A binder for this site has to solve a mixed chemical problem. The target, immunity protein 50 of a gammaproteobacterial polymorphic toxin system, presents aromatic rings among acidic and basic side chains, so covering its nonpolar patches also means accommodating the charges beside them. Every structure and binding outcome here is predicted by computation, not measured.

Target sequence: MKAIFISTEGEYLQAKIEVNGQPYYVMDEFSSENSKNGEIVNLDIFSGLEDESEEWESIFNGNPDELKKLQHQSGWKYRAYGKIISIKPVIVDIGLFETEAPFQIQSNDIKVIGSYIAFTIQRLGASIV

Starting binder, a 73-residue minibinder that meets the target with two helices: SKKIETITYAIILVIREIISLINQILSILEAGNVSSEDVKLIESIVDKIIKELKLLYKLVKKLKKEVEAEENQ

Backbone model:
């Protein structure tokens, strides 16, 4: 996807980008020494998840407002809100991009498609396409 | 030394992500009755582990450079 480069602390450190007028803090897997404020860069954005103790019910009840967004918590950590769009694997549309759902809610049940969920992304990263 | 602390934290997060992916494979296998769809899921998880290991290698190399630069001051 195309993003506006804002700033970086350096490769593998924190970078700030802008997509559709919204700022995002990401792990910088794309930066070169020549990136400039306002430059358009073509990035892959992805999520890192760890073993999460969030229970299935908390995830499925966590998005009553039916949001598709990322809410910054700290560093590279986000609260994701989104809609399940497919199964095998379970994919969630979280607004900025589509990502795999946490493993504990992977399902073969087509009835989960269309459910709005919330879960924590431990690390939001970006790399060169 | 904020760079060293940040890179150390990144390494810890990536290791935890790899551990989570390994645990997902174990969970699938330990459930038994492995299907062709289970194998495809395991393959995709292995691909992610490979990508995360490559990132981990690069992070360790960056950590080494930053530690060496600080020791040479």
């Amino acid at each position: 996807m195309k993003a506006i480069f804002i700033s970086t602390e350096g490769e593998y450190l924190q970078a700030k980008i802008e997509v559709n007028g919204q700022p995002y803090y990401v792990m910088d897997e794309f930066s070169s020494e020549n990136s400039k404020n306002g430059e358009i860069v073509n990035l892959d954005i992805f999520s890192g998840l760890e073993d999460e103790s969030e229970e299935w019910e908390s995830i499925f009840n966590g998005n009553p407002d039916e949001l598709k967004k990322l809410q910054h918590q700290s560093g590279w950590k986000y609260r994701a809100y989104g809609k399940i769009i497919s199964i095998k694997p379970v994919i969630v549309d979280i607004g900025l991009f589509e990502t795999e759902a946490p493993f504990q809610i992977q399902s073969n049940d087509i009835k989960v498609i269309g459910s709005y969920i919330a879960f924590t992304i431990q690390r939001l990263g970006a790399s060169i396409v | 030394s904020k760079k060293i602390e940040t890179i150390t934290y990144a390494i810890i997060l990536v290791i935890r992500e790899i551990i989570s992916l390994i645990n997902q494979i174990l969970s699938i296998l330990e459930a038994g009755n492995v299907s062709s769809e289970d194998v495809k899921l395991i393959e995709s998880i292995v691909d992610k582990i490979i990508k995360e290991l490559k990132l981990l290698y690069k992070l360790v190399k960056k950590l080494k450079k930053e530690v060496e630069a600080e020791e040479n001051q």

Each variant is compared with the template, the best design so far, and replaces it only if predicted to bind more tightly. Substitutions always refer to the binder.

What does V14E do in the first helix, where Val14 only grazes the target's Arg123? It is predicted to weaken binding greatly. Glu14 forms a salt bridge with Arg123, but the binder's Leu13, Arg16 and Glu17 lose their packing against the target's Trp76, Glu50 and Gly48, respectively. The new ion pair probably costs more in local fit than it returns.

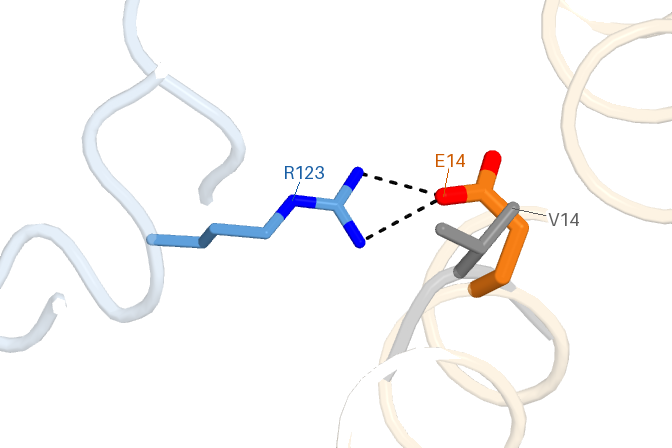
V14E beside the target's Arg123, with the old side chain gray, the new one orange and target residues blue. Dashes in these pictures mark polar contacts in a single prediction; some don't hold up in repeat predictions, and the text doesn't count them.

How does L21Y fare, given that Leu21 in the first helix has no lasting contact with the target? Predicted binding is essentially unchanged. The tyrosine finds no partner either, and the binder's Ser20 and Asn23 lose their side-chain hydrogen bonds to the target's Asp51 at no evident cost.

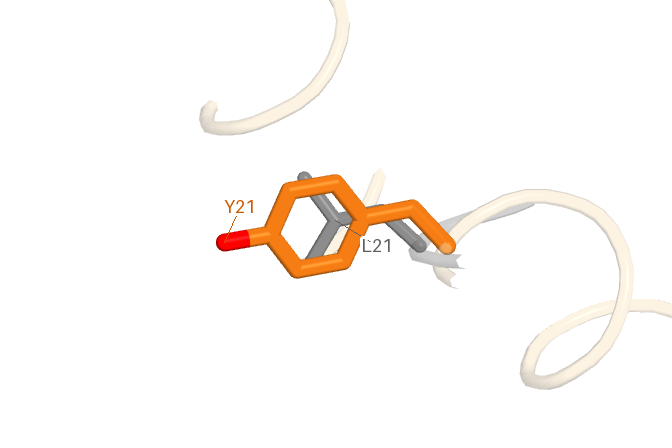
L21Y, with no target residue close enough to draw.

What about S20G, which removes a serine that lies against the target's Glu50 and Asp51 and hydrogen-bonds to the latter's backbone and side chain? The variant is predicted to bind about as well as the template. Gly20 merely brushes Asp51, so those bonds may do little more than replace bonds to water.

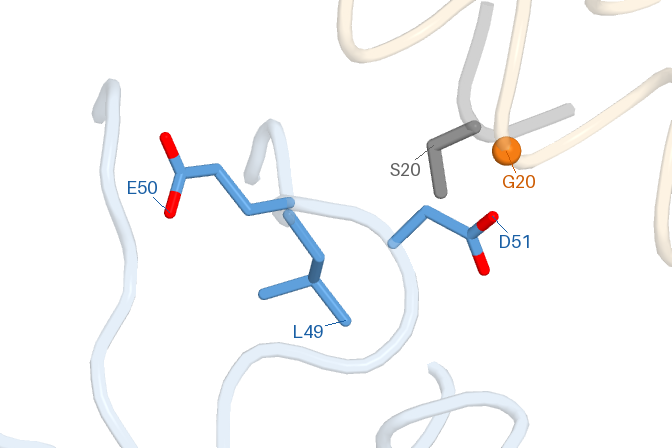
S20G near the target's Leu49, Glu50 and Asp51.

What happens with S20G + L21Y + Q24F + K51R? Besides the two positions just seen, this changes Gln24, which rests on the target's Phe103, and Lys51, which has no steady contact from the second helix. The combination is predicted to improve binding and becomes the template. Tyr21 and Phe24 both pack against Phe103, Phe24 also reaches the target's Gln106, and Arg51 remains unengaged. The binder's Val14 now packs on the target's Arg123, and its Arg16 pairs with the target's Glu50. An aromatic cluster is a plausible explanation, though no single substitution can take the credit.

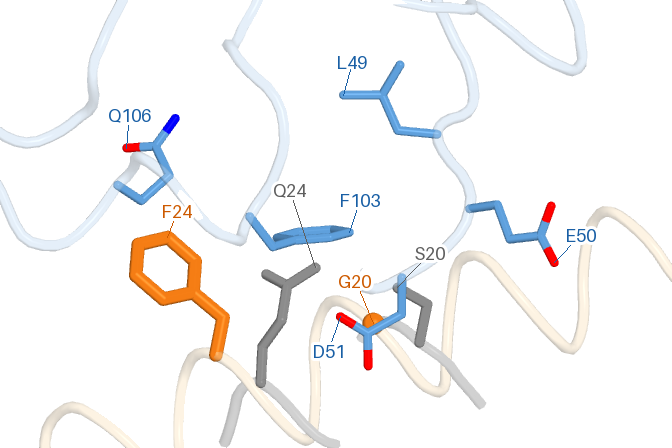
S20G + Q24F with the target's Glu50, Asp51, Phe103 and Gln106.

How does the template respond to L13R + F24Y + L41N + K62F? On the target, the binder's Leu13 contacts Trp76, Gln122 and Arg123, Phe24 covers Phe103 and Gln106, Leu41 meets Pro89, and Lys62 meets Tyr12. This variant is predicted to bind far more weakly. Arg13 gains a salt bridge to the target's Glu50 but leaves Trp76, and Asn41 loses Pro89, while Tyr24 and Phe62 keep the old partners. Exchanging two leucines for polar residues may be the trouble, but the effects cannot be separated.

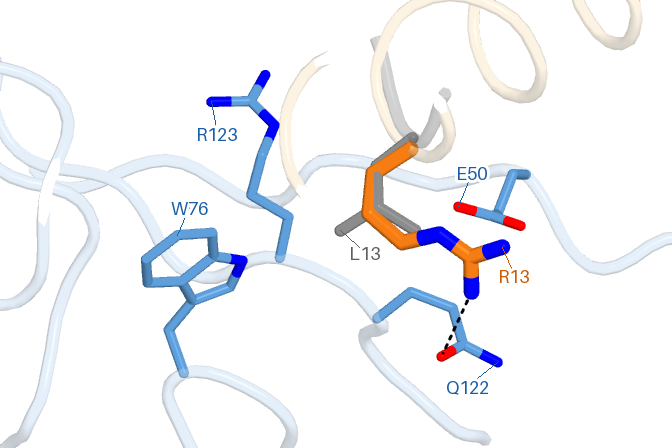
L13R among the target's Glu50, Trp76, Gln122 and Arg123.

Does K2E matter, at the start of the first helix where Lys2 has no steady target contact? No real change in binding is predicted. Glu2 also stays clear of the target, which presumably makes the charge reversal harmless.

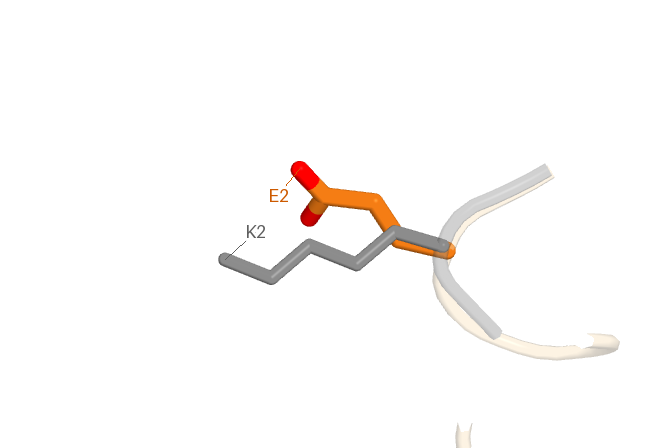
K2E, with no target residue within drawing range.

What follows from E52L, when the binder's Glu52 in the second helix forms a salt bridge with the target's Arg123? The substitution is predicted to strengthen binding, and it enters the template. Leu52 only skims Arg123, while the binder's Tyr21 gains packing against the target's Glu100. Perhaps the carboxylate cost more to strip of water than its salt bridge repaid. As with V14E, an extra acid facing Arg123 is the less favored option.

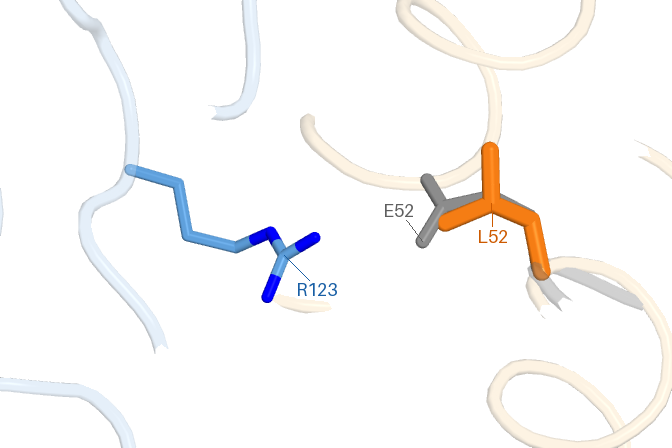
E52L next to the target's Arg123.

What is the effect of V14I, now that Val14 packs against the target's Arg123? Predicted binding stays about level, so valine remains. Isoleucine makes the same contact, suggesting that either branched, nonpolar side chain suits this spot.

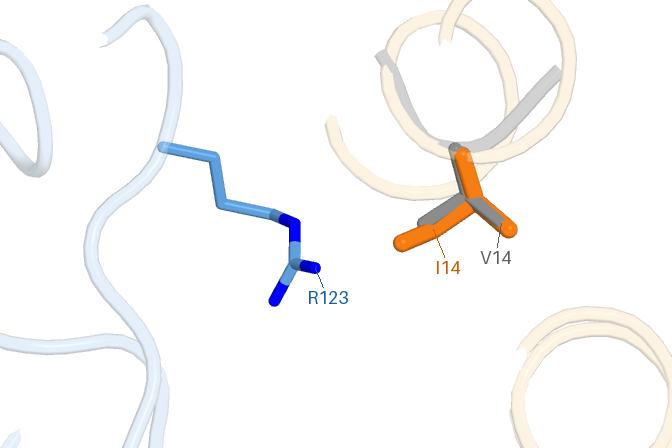
V14I alongside the target's Arg123.

And T6V, where Thr6 in the first helix sits against the target's Leu13 and Trp76? This too is predicted to leave binding much as it was. Valine has nearly the same shape and keeps both contacts, so the threonine hydroxyl seems dispensable.

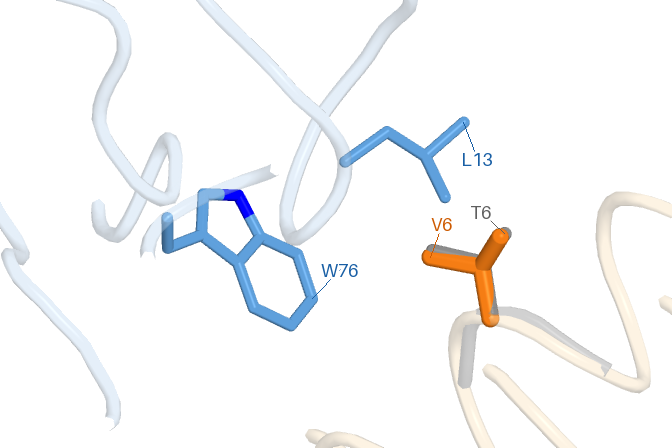
T6V against the target's Leu13 and Trp76.

What comes of Y9M, one helical turn along, where Tyr9 touches the target's Trp76? The prediction is for little difference in binding. Met9 holds no steady contact, while the binder's Ala10 picks up the target's Met27. The tyrosine ring apparently contributes little.

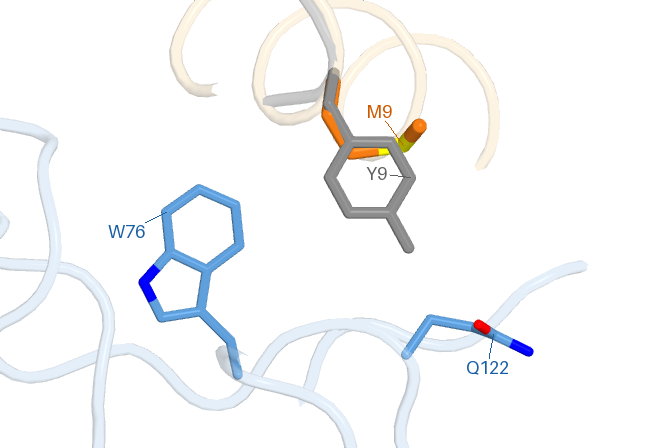
Y9M near the target's Trp76 and Gln122.

How does L13P turn out, replacing the binder leucine that lies against the target's Trp76, Gln122 and Arg123? It is predicted to impair binding severely. Pro13 keeps none of these contacts, and the binder's Lys3 and Thr6 slip off the target's Leu13 and Trp76, respectively. Proline lacks the backbone NH that a helix needs, so distortion probably compounds the lost packing.

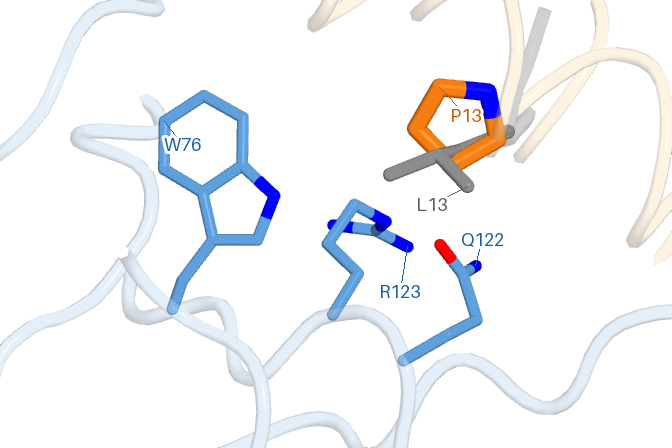
L13P with the target's Trp76, Gln122 and Arg123.

What does S27R bring to the far end of the first helix, where Ser27 makes only glancing contact with the target's Ser107? The variant is predicted to bind more tightly and takes over as the template. Arg27 forms salt bridges with the target's Asp51 and Glu52. Its long, positively charged side chain appears well matched to an acidic loop that serine could not reach.

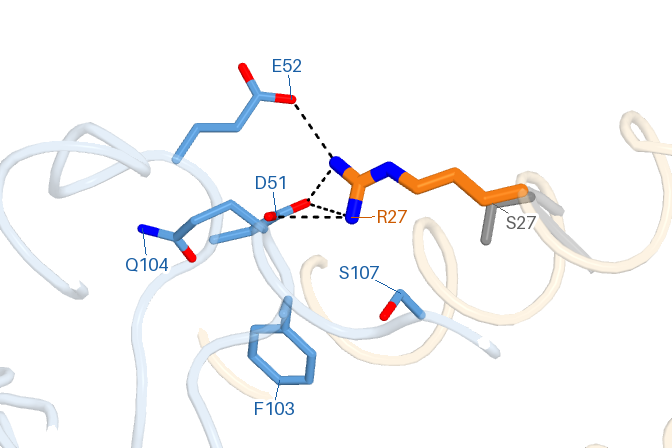
S27R with the target's Asp51, Glu52, Phe103 and Ser107.

What if G20S restores the original serine, where Gly20 lightly touches the target's Asp51 and Phe103? This is predicted to weaken binding. Ser20 packs against both and hydrogen-bonds to the Asp51 backbone, but the binder's Leu13 loses the target's Gln122. Since the two residues were interchangeable in the starting design, the remodelled neighborhood may leave less room for a side chain.

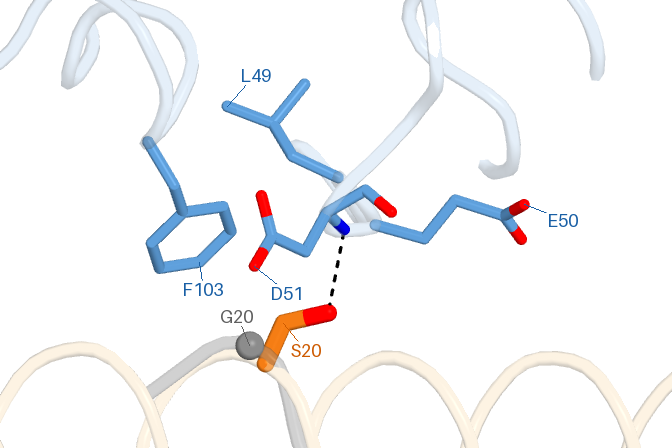
G20S near the target's Glu50, Asp51 and Phe103.

How does Y9V compare, with Tyr9 now just brushing the target's Trp76 and Lys77? Binding is predicted to be about the same. Val9 grazes Trp76 alone, which, together with the methionine result, suggests a peripheral position.

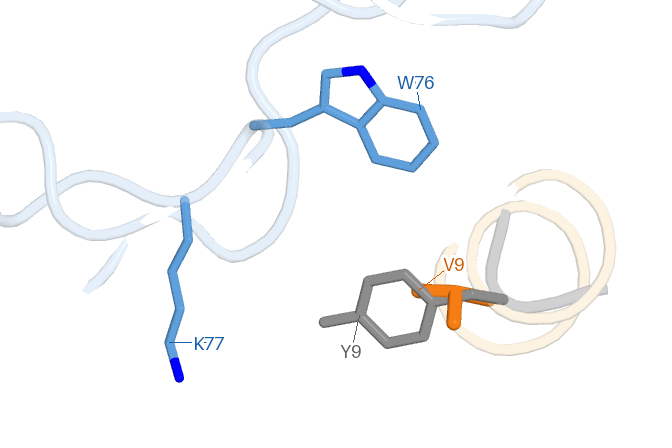
Y9V near the target's Trp76 and Lys77.

What results from R16K + R51Y + L55F + L59Y? Arg16 lies on the target's Glu50; in the second helix, Arg51 now meets the target's Phe46, Leu55 its Tyr12 and Glu29, and Leu59 its Tyr12. The set is predicted to impair binding heavily. New contacts do form: Lys16 pairs with Glu50, Tyr51 hydrogen-bonds to Glu29, and Phe55 and Tyr59 reach the target's Met27. However, the binder's Leu13 and Val14 leave the target's Arg123, and its Lys48 stops packing on the target's Glu100. The three rings may push the helices out of position, though none is tested alone.

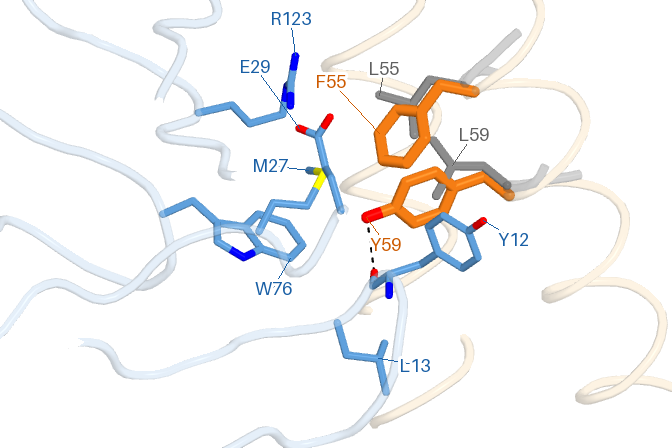
L55F + L59Y with the target's Tyr12, Met27 and Glu29.

What does K62E change, late in the second helix where Lys62 rests on the target's Tyr12? Its predicted effect on binding is negligible. Glu62 still packs against the ring, so this contact probably uses the side chain's carbon stem rather than its charge.

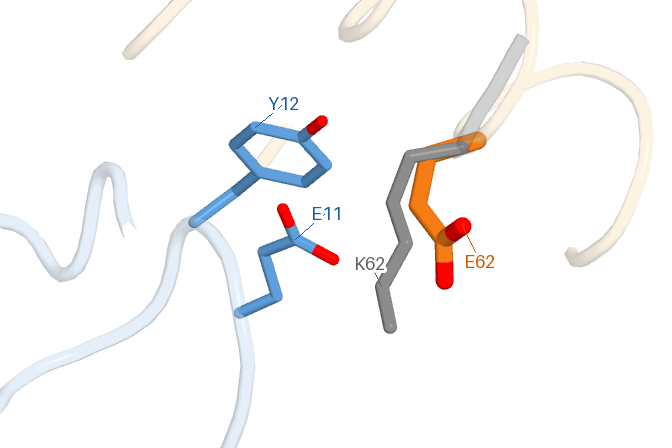
K62E beside the target's Glu11 and Tyr12.

How does L13I + F24V + E37V + L55M perform? The binder's Leu13, Phe24 and Leu55 hold the contacts described above, and its Glu37 forms a salt bridge with the target's Lys88. Much weaker binding is predicted. Ile13 retains only Arg123, Val37 touches Lys88 without an ion pair, and Val24 and Met55 keep the old partners. The binder's Asn23 and Arg27 also lose their bonds to the target's Asp51. Blame cannot be assigned, although losing Trp76 from position 13 echoes the arginine and proline variants.

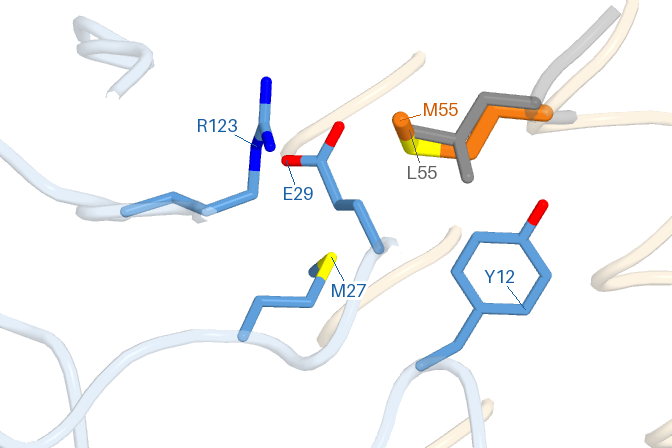
L55M among the target's Tyr12, Met27, Glu29 and Arg123.

What happens with N23Y, given that Asn23 in the first helix hydrogen-bonds to the target's Asp51? The variant is predicted to bind more weakly. Tyr23 finds no stable contact, and the binder's Arg27 loses its salt bridge to Asp51. The compact amide may help hold that aspartate where the arginine can reach it.

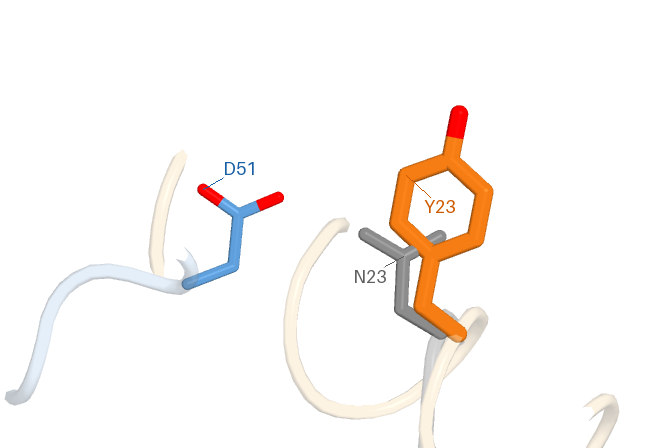
N23Y near the target's Asp51.

What about R27Y, replacing the arginine that pairs with the target's Asp51 and Glu52? It is predicted to impair binding. Tyr27 makes no lasting contact, which suggests that arginine's advantage over serine comes from its charge and not simply its size.

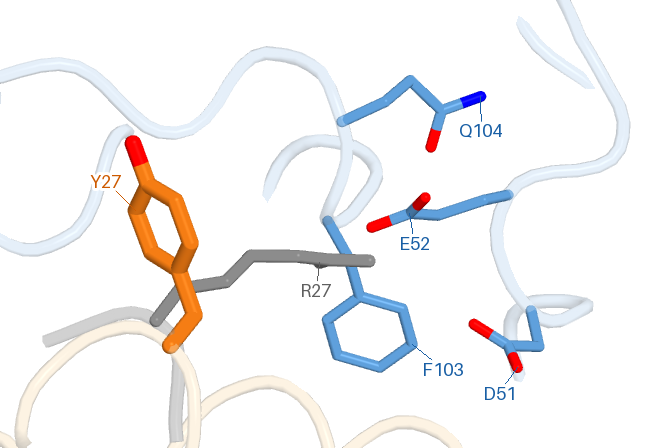
R27Y with the target's Asp51, Glu52, Phe103 and Gln104.

The best design overall carries S20G + L21Y + Q24F + S27R + K51R + E52L. It is predicted to bind much more tightly than the starting binder, and its interface is modelled with confidence.

Final sequence: SKKIETITYAIILVIREIIGYINFILRILEAGNVSSEDVKLIESIVDKIIRLLKLLYKLVKKLKKEVEAEENQ

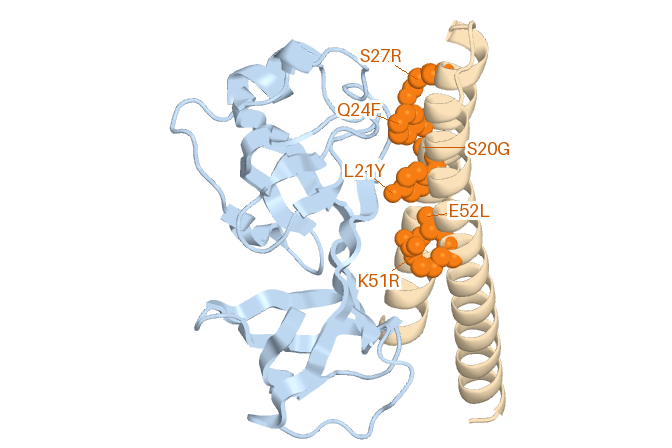
The final complex, with the target pale blue, the binder pale orange and side chains that differ from the start shown as orange spheres.

For this target, the predictions favor a snug nonpolar center: leucine at binder position 13 against the target's Trp76, Gln122 and Arg123, valine or isoleucine at 14, and leucine over glutamate at 52. The binder's Glu17 keeps a salt bridge to Arg123, but further acids there are disfavored. Around the target's Phe103, they favor Tyr21 and Phe24 with Gly20, supported as a group. The target's acidic Asp51 and Glu52 are best met by the binder's Asn23 and Arg27.

On the second helix, the favored design keeps Leu55 and Leu59 against the target's Tyr12, Glu37 and Leu41 at its Lys88 and Pro89, and Lys48 at its Glu100, though none is tested alone. Binder positions 2, 6, 9 and 62 tolerate the single substitutions tried. The predictions argue against proline at 13, tyrosine at 23 or 27 and, less certainly, several added rings along the second helix. Above all, they disfavor gaining a salt bridge or hydrogen bond at the expense of the packing around it.